The target is uL22, a protein of the large subunit of the bacterial ribosome.

Target sequence: MQMQARYIPSEYRALYRYARISPRKARLVVDVVRNKQVDEALAILSTMPHRAARMVEKVIASALANAIDQQEPDPKKLHVVKIWVDEGPRLKRLRPISRGMATIIQRRMCHIGVHLGYPERG

The binder is a nanobody of 123 residues, which starts as: EVQLVESGGGLVQPGGSLTLSCAASGFSFSVFDMAWYRQAPGKKRELVAGILSSGSTDYMDSVKGRFTISRDNAKNSVYLQMNSLRAEDTAVYYCATKFGFSDSFLEEEFRLWGQGTLVTVSS

Backbone model:
């Protein structure tokens, strides 16, 4: 019996840790696609020029890949049932200014998580 | 269903040209990084060319200047233009989709593969 191989999970998940984008920019993008069907979400993201949109696309794509690996019957009908942004660590960088001097700047990072599934079983 | 289908393979003389196509169905093509791999009989499968969803490309050294990878997101397709073909280019060519976050083209990150199309370069 292939019970584990034929079990269809209720959700498919991905987590993009240490994304090199500020949490604020990432949140603007995730809020637009929350609760959308995956095809609609990806269509919306494709029209957005922001680098954060490309990253949100990647995390949704990764969850879709997991769904395909787990033999989801119709990946296009999945919805973005949960999506969130957590603040990550900051990366310290030196940026030259003038006269041989440099300043320390901090590059923000975040973690972007997504669950794909069916809302309320239906 | 979710699949990649390659086409455009065939027999060509050394120095000739060939265009391979890969059509994706069942998923949104535009968000995925894509690559062409090839495998000659008895050899390991090797990366030929990759193209990120951003459009950025990379090539193995032996094909640089001869092969060009491109994508058309509206047609859900990726292409490999092969010029100045050599006998050592003879292989089955595979289209593959990367399911990872990195900008690298590590073979283990490519989890969806086409069936392959045979390219034979011979006199």
């Amino acid at each position: 019996m292939q019970m584990q191989a034929r079990y269809i999970p209720s959700e498919y998940r991905a987590l993009y840790r240490y994304a090199r984008i500020s949490p604020r920019k990432a949140r603007l993008v995730v809020d637009v696609v929350r609760n959308k069907q995956v095809d609609e979400a990806l269509a919306i993201l494709s029209t957005m020029p922001h680098r954060a949109a490309r990253m949100v696309e990647k995390v949704i794509a990764s969850a879709l890949a997991n769904a395909i690996d787990q033999q989801e019957p119709d990946p296009k009908k999945l919805h973005v049932v949960k999506i969130w942004v957590d603040e990550g660590p900051r990366l310290k960088r030196l940026r030259p200014i003038s006269r041989g001097m440099a300043t320390i700047i901090q590059r923000r990072m975040c973690h972007i998580g997504v669950h794909l599934g069916y809302p309320e079983r239906g | 269903e979710v699949q990649l289908v390659e086409s455009g393979g065939g027999l060509v003389q050394p120095g000739g040209s060939l265009t391979l196509s890969c059509a994706a169905s069942g998923f949104s093509f535009s968000v995925f990084d894509m690559a062409w791999y090839r495998q000659a009989p008895g050899k390991k499968r090797e990366l030929v060319a990759g193209i990120l969803s951003s459009g950025s490309t990379d090539y193995m050294d032996s094909v640089k200047g001869r092969f060009t990878i491109s994508r058309d997101n509206a047609k859900n397709s990726v292409y490999l233009q092969m010029n100045s073909l050599r006998a050592e280019d003879t292989a089955v060519y595979y289209c593959a989709t990367k399911f990872g976050f990195s900008d690298s083209f590590l073979e283990e990150e490519f989890r969806l593969w086409g069936q392959g199309t045979l390219v034979t370069v011979s006199s």

The site is mostly helical. It takes in target residues from Val38 to Ala43 and from Lys58 to Asp69, along with Pro75, Lys76 and the strand residues Leu15 and Tyr16. All structures and binding effects here come from computation, not measurement. The starting nanobody has no reliably predicted position on the target, and it serves as the best design so far until a mutant surpasses it.

With valine 31 to arginine in CDR1, the first binding loop, the binder is predicted to hold the target less firmly. A small hydrophobic side chain becomes long and charged, but neither version can be placed with confidence, so contacts cannot explain the loss.

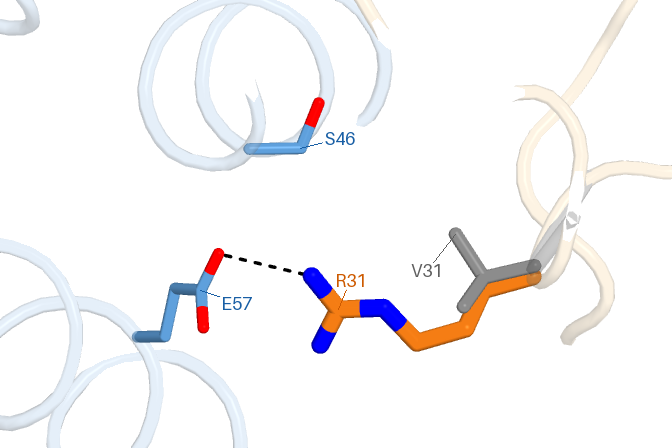
Valine 31 to arginine, with the old binder laid onto the new pose, the old side chain gray, the new one orange, and target Ser46 and Glu57 blue. These views use one predicted model apiece and draw its polar contacts as dashes; a bond that most other predictions lack is treated as absent in the text.

Introducing serine 53 to valine in CDR2 and phenylalanine 101 to methionine in CDR3 increases predicted affinity. The binder now takes a defined position, with its flexible Met101 against target Lys58, whose long hydrocarbon stem can suit a nonpolar neighbour. Binder Val53 makes no lasting contact. This mutant alone cannot divide the credit, and both swaps are carried forward.

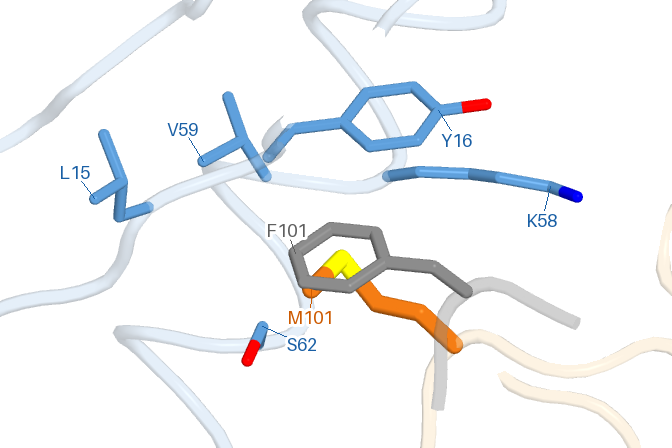
Phenylalanine 101 to methionine, with target Leu15, Tyr16, Lys58, Val59 and Ser62.

For the phenylalanine 99 to leucine mutant, predicted binding is far weaker than that of the best design so far. This CDR3 ring lies against target Ala65, Ile68 and Asp69, and with leucine the binder has no dependable placement. Leucine is hydrophobic too, so the ring's size and flat shape probably matter.

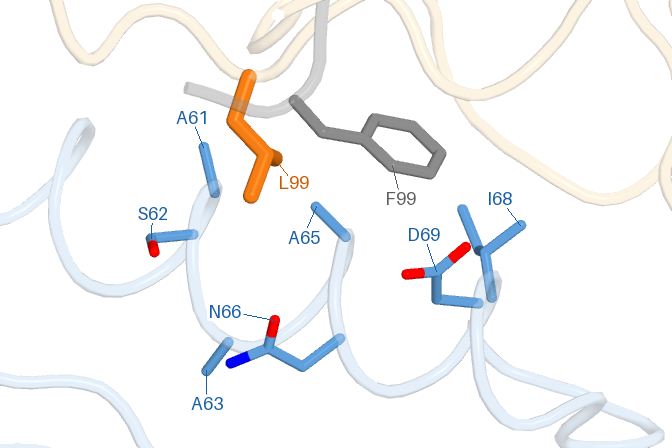
Phenylalanine 99 to leucine, laid onto the earlier pose, with target residues including Ala65, Ile68 and Asp69.

Carrying methionine 101 to phenylalanine and arginine 111 to lysine, both in CDR3, the modelled complex appears far less stable. Beforehand, binder Met101 touches target Lys58 and binder Arg111 forms a salt bridge with target Asp69. Afterwards no clear binding mode remains, and either swap could be responsible.

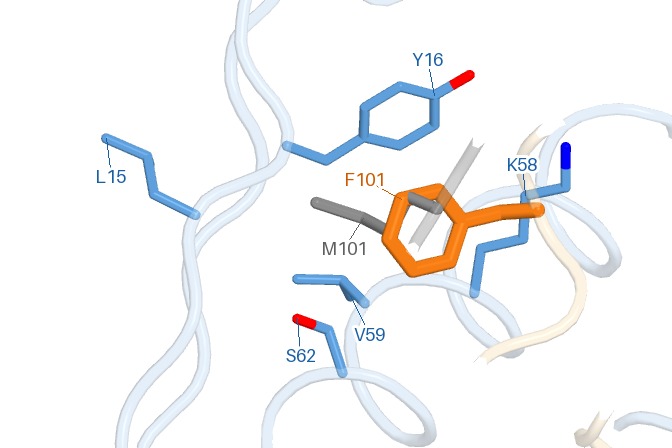
Methionine 101 to phenylalanine, laid onto the earlier pose, with target Leu15, Tyr16, Lys58, Val59 and Ser62.

When introduced into CDR1, phenylalanine 32 to leucine severely impairs predicted binding. The ring covers target Ala61 and Ala65, whose tiny side chains leave room for a broad group to lie against the helix. Leucine plausibly covers too little of that surface, and the binder's position becomes uncertain.

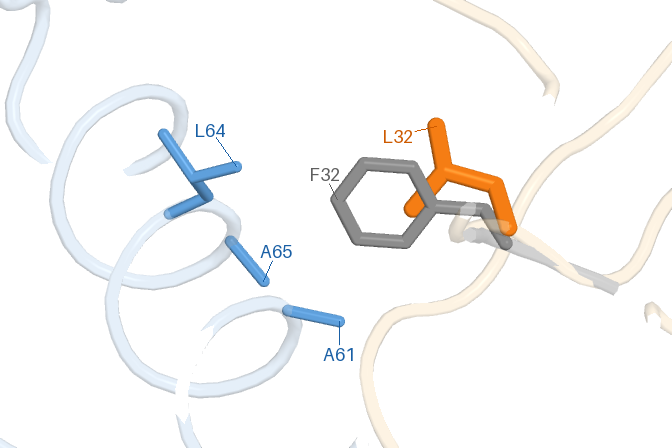
Phenylalanine 32 to leucine, laid onto the earlier pose, with target Ala61, Leu64 and Ala65.

Taken together, phenylalanine 99 to leucine and arginine 111 to asparagine are a large loss for predicted binding. The binder gives up the ring on target Ala65, Ile68 and Asp69, as well as the charge that pairs with Asp69, and no longer docks convincingly. The leucine is already very costly alone, so asparagine's share is unknown.

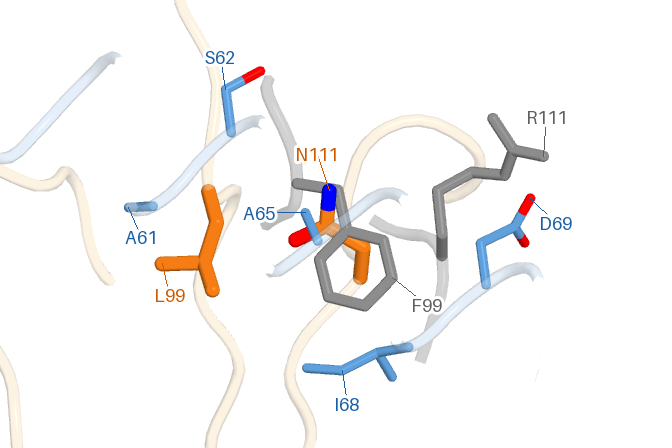
Phenylalanine 99 to leucine and arginine 111 to asparagine, with target Ala61, Ser62, Ala65, Ile68 and Asp69.

With arginine 111 to lysine alone, the binder is expected to hold the target far less firmly. The positive charge stays, yet the binder loses its defined position. The salt bridge to target Asp69 may depend on arginine's reach and its flat guanidinium group, which can meet both oxygens of a carboxylate.

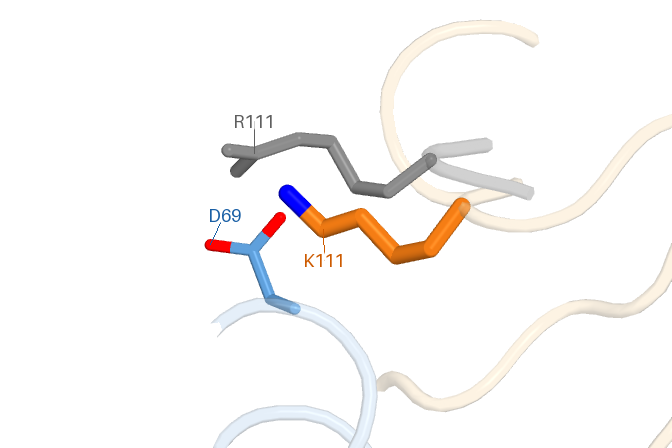
Arginine 111 to lysine, with target Asp69.

Introducing serine 28 to threonine in CDR1 along with methionine 101 to phenylalanine leaves predicted affinity about unchanged. Where the serine only grazes target Asp39, threonine hydrogen-bonds to it and rests on target Leu42. Binder Phe101 spreads beyond target Lys58 onto Leu15, Tyr16, Val59 and Ser62. The wider contact brings no clear advantage, and neither swap is kept.

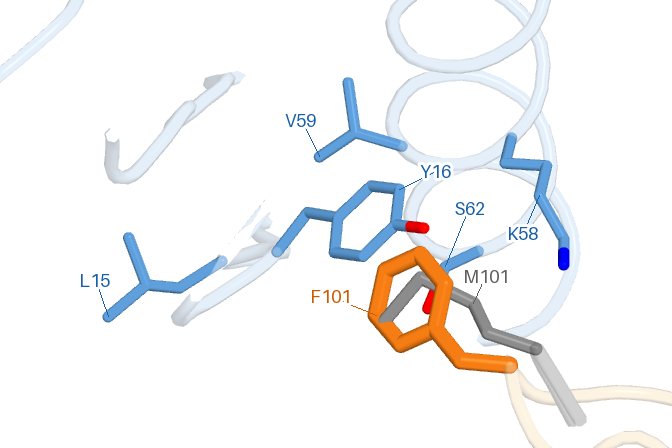
Methionine 101 to phenylalanine, with target Leu15, Tyr16, Lys58, Val59 and Ser62.

Carrying phenylalanine 32 to methionine, the modelled complex appears much less stable. The ring on target Ala61 and Ala65 gives way to a flexible chain, and no trustworthy arrangement emerges. As with leucine, hydrophobic character alone seems insufficient.

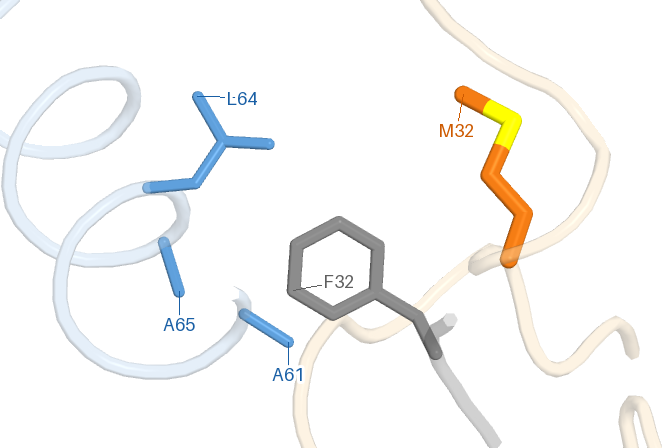
Phenylalanine 32 to methionine, with target Ala61, Leu64 and Ala65.

On its own, methionine 101 to phenylalanine impairs predicted binding. Methionine lies against target Lys58, whereas the phenylalanine version cannot be placed reliably. This supports a real contribution from binder Met101. It also suggests that threonine at binder position 28 offsets the cost of phenylalanine when the two come together.

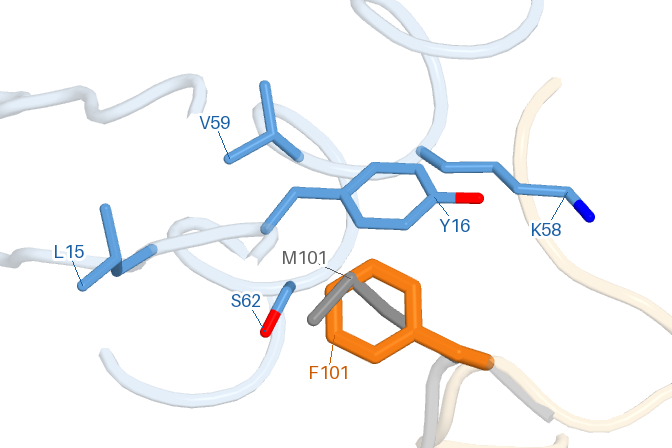
Methionine 101 to phenylalanine, beside target Leu15, Tyr16, Lys58, Val59 and Ser62.

Serine 28 to isoleucine is a gain for predicted binding. Serine just brushes target Asp39, while isoleucine nestles among target Val38, Asp39, Leu42 and Lys76. Binder Phe32 also gains contact with target Ile68. The larger, branched side chain probably buries nonpolar surface that serine leaves open, and it joins the best design so far.

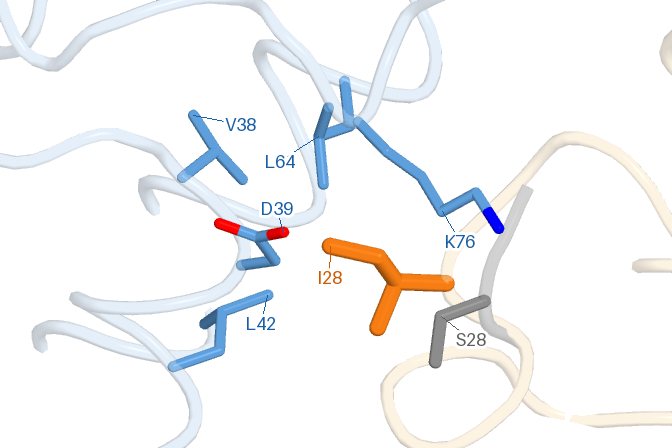
Serine 28 to isoleucine, with target Val38, Asp39, Leu42, Leu64 and Lys76.

With phenylalanine 27 to tryptophan in CDR1, the binder is predicted to hold the target much less firmly. Phenylalanine leans on target Ile68, and with tryptophan the binding mode is unresolved. The larger double ring may not fit the same space.

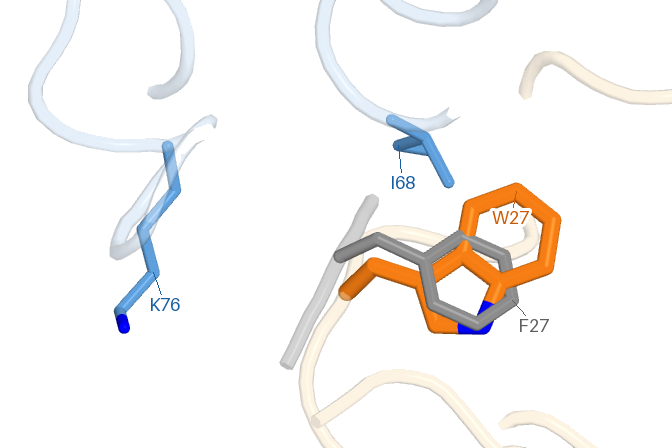
Phenylalanine 27 to tryptophan, with target Ile68 and Lys76.

Introducing valine 31 to tyrosine sharply decreases predicted affinity. The compact valine touches target Leu42 and Ala61, spanning two helices. Tyrosine leaves the binder without a credible placement, perhaps because its bulk pushes the surfaces apart.

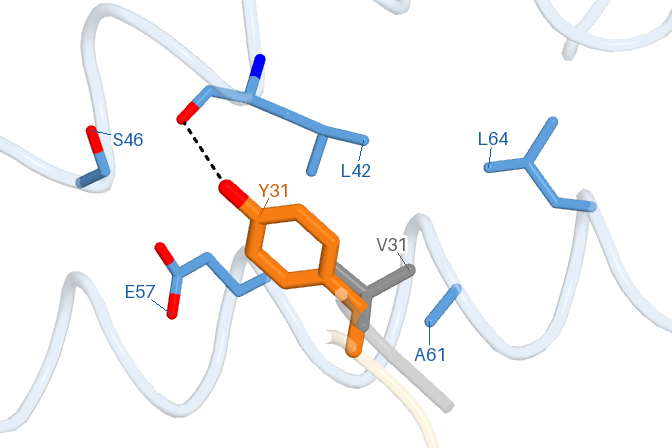
Valine 31 to tyrosine, with target Leu42, Ser46, Glu57, Ala61 and Leu64.

For the arginine 111 to histidine mutant, computed binding is weaker than that of the best design so far. The salt bridge with target Asp69 dwindles to a glancing touch, as suits a shorter, mostly uncharged side chain. Since lysine also loses, both charge and geometry seem relevant, though the contacts do not explain why histidine's loss is milder.

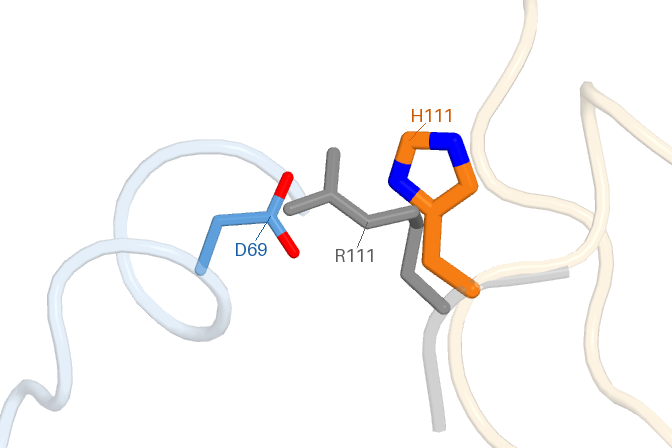
Arginine 111 to histidine, with target Asp69.

Carrying phenylalanine 32 to tryptophan, the modelled complex appears far less stable. At this stage phenylalanine contacts target Ala61, Leu64, Ala65 and Ile68, while the mutant has no convincing fit. A bigger aromatic fails as the nonaromatic chains do, which points to a close match of shape.

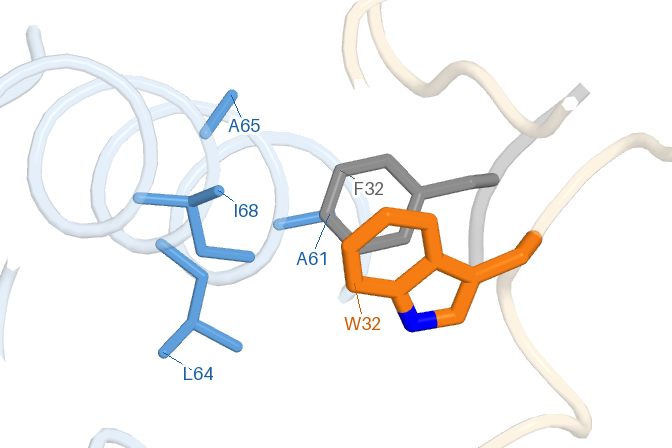
Phenylalanine 32 to tryptophan, with target Ala61, Leu64, Ala65 and Ile68.

When introduced into CDR1, serine 30 to arginine improves predicted binding. Serine has no persistent partner, but arginine reaches target Leu42, even as binder Phe32 loses touch with target Ile68. No salt bridge appears for the new residue, so the benefit may come from packing by its long side chain. The swap is carried forward.

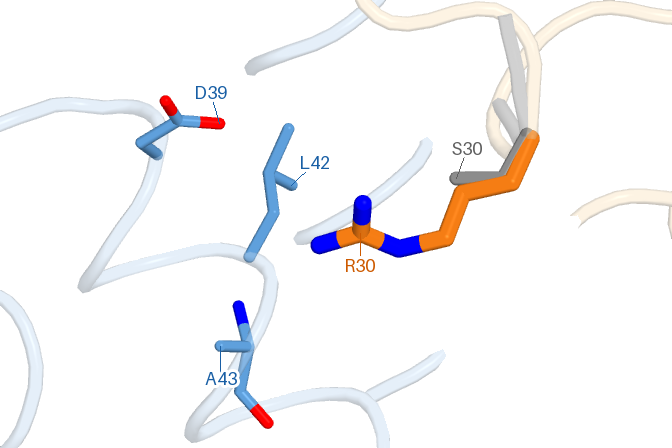
Serine 30 to arginine, with target Asp39, Leu42 and Ala43.

Glycine 100 to aspartate, in CDR3, is a large loss for predicted binding. Neither residue engages the target consistently, though Val2 in the binder's framework loses its contact with target Ile68. The effect is probably indirect: glycine permits backbone shapes that other residues resist, and this one sits between binder Phe99 and Met101.

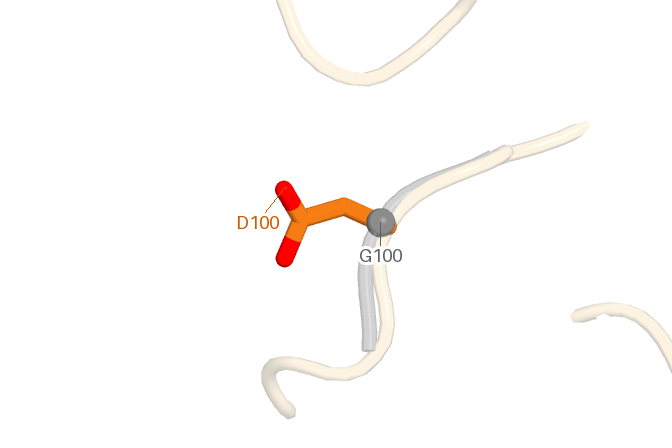
Glycine 100 to aspartate, with no target residue near enough to draw.

With phenylalanine 32 to isoleucine, the binder is expected to hold the target far less firmly. The ring over target Ala61 and Ala65 is gone, and the binder's position is again in doubt. A branched chain apparently cannot reproduce that flat face.

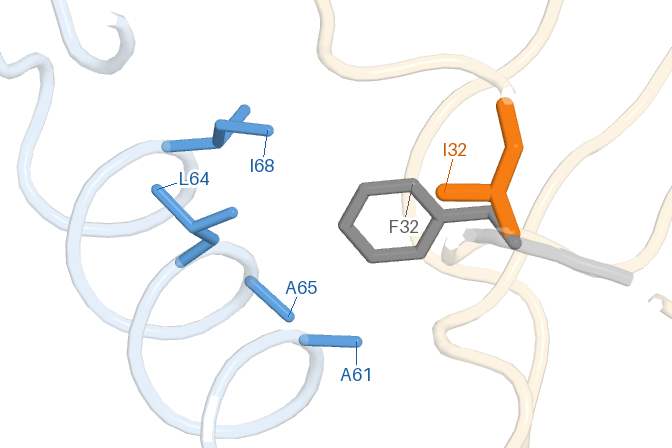
Phenylalanine 32 to isoleucine, laid onto the earlier pose, with target Ala61, Leu64 and Ala65.

The best design overall combines serine 28 to isoleucine, serine 30 to arginine, serine 53 to valine and phenylalanine 101 to methionine. Its predicted binding is far better than that of the start, and its interface is modelled with moderate confidence.

Final sequence: EVQLVESGGGLVQPGGSLTLSCAASGFIFRVFDMAWYRQAPGKKRELVAGILVSGSTDYMDSVKGRFTISRDNAKNSVYLQMNSLRAEDTAVYYCATKFGMSDSFLEEEFRLWGQGTLVTVSS

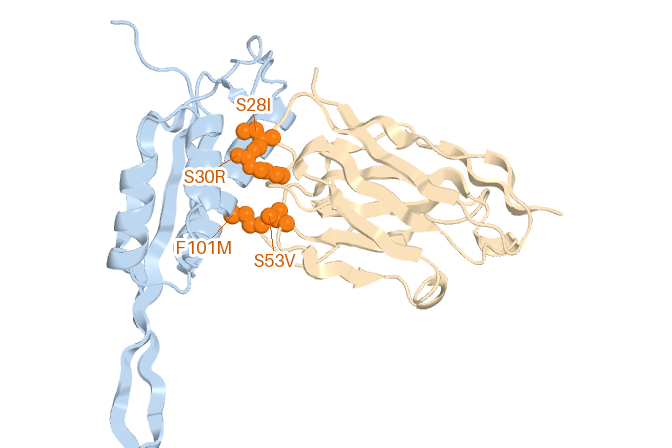
The whole final complex, with the target pale blue, the binder pale orange and side chains that differ from the start as orange spheres.

The predictions favor a binder that lays closely fitted hydrophobic side chains along the target's helices. At the centre are phenylalanines at binder positions 27, 32 and 99, which together cover target Ala61, Ala65 and Ile68. Around target Leu42, they favor a branched hydrophobic residue at binder position 28, a long arginine at 30 and a compact valine at 31.

In CDR3, the preferred residues are arginine at 111, paired with target Asp69, and methionine at 101, which in the final model rests on target Tyr16 and Ser62 and makes a backbone hydrogen bond to target Lys58. Binder Asp103 also forms a salt bridge with that lysine, and binder Val2 touches target Ile68 and Pro75, but no swap tests either position. The value of binder Val53 is likewise unsettled.

The predictions argue against replacing the central phenylalanines, even with other hydrophobic residues, and against adding bulk at binder position 31, placing aspartate at 100, or substituting lysine or histidine at 111. They favor keeping that core intact and extending contact from small CDR1 residues that make little use of the surface beside them.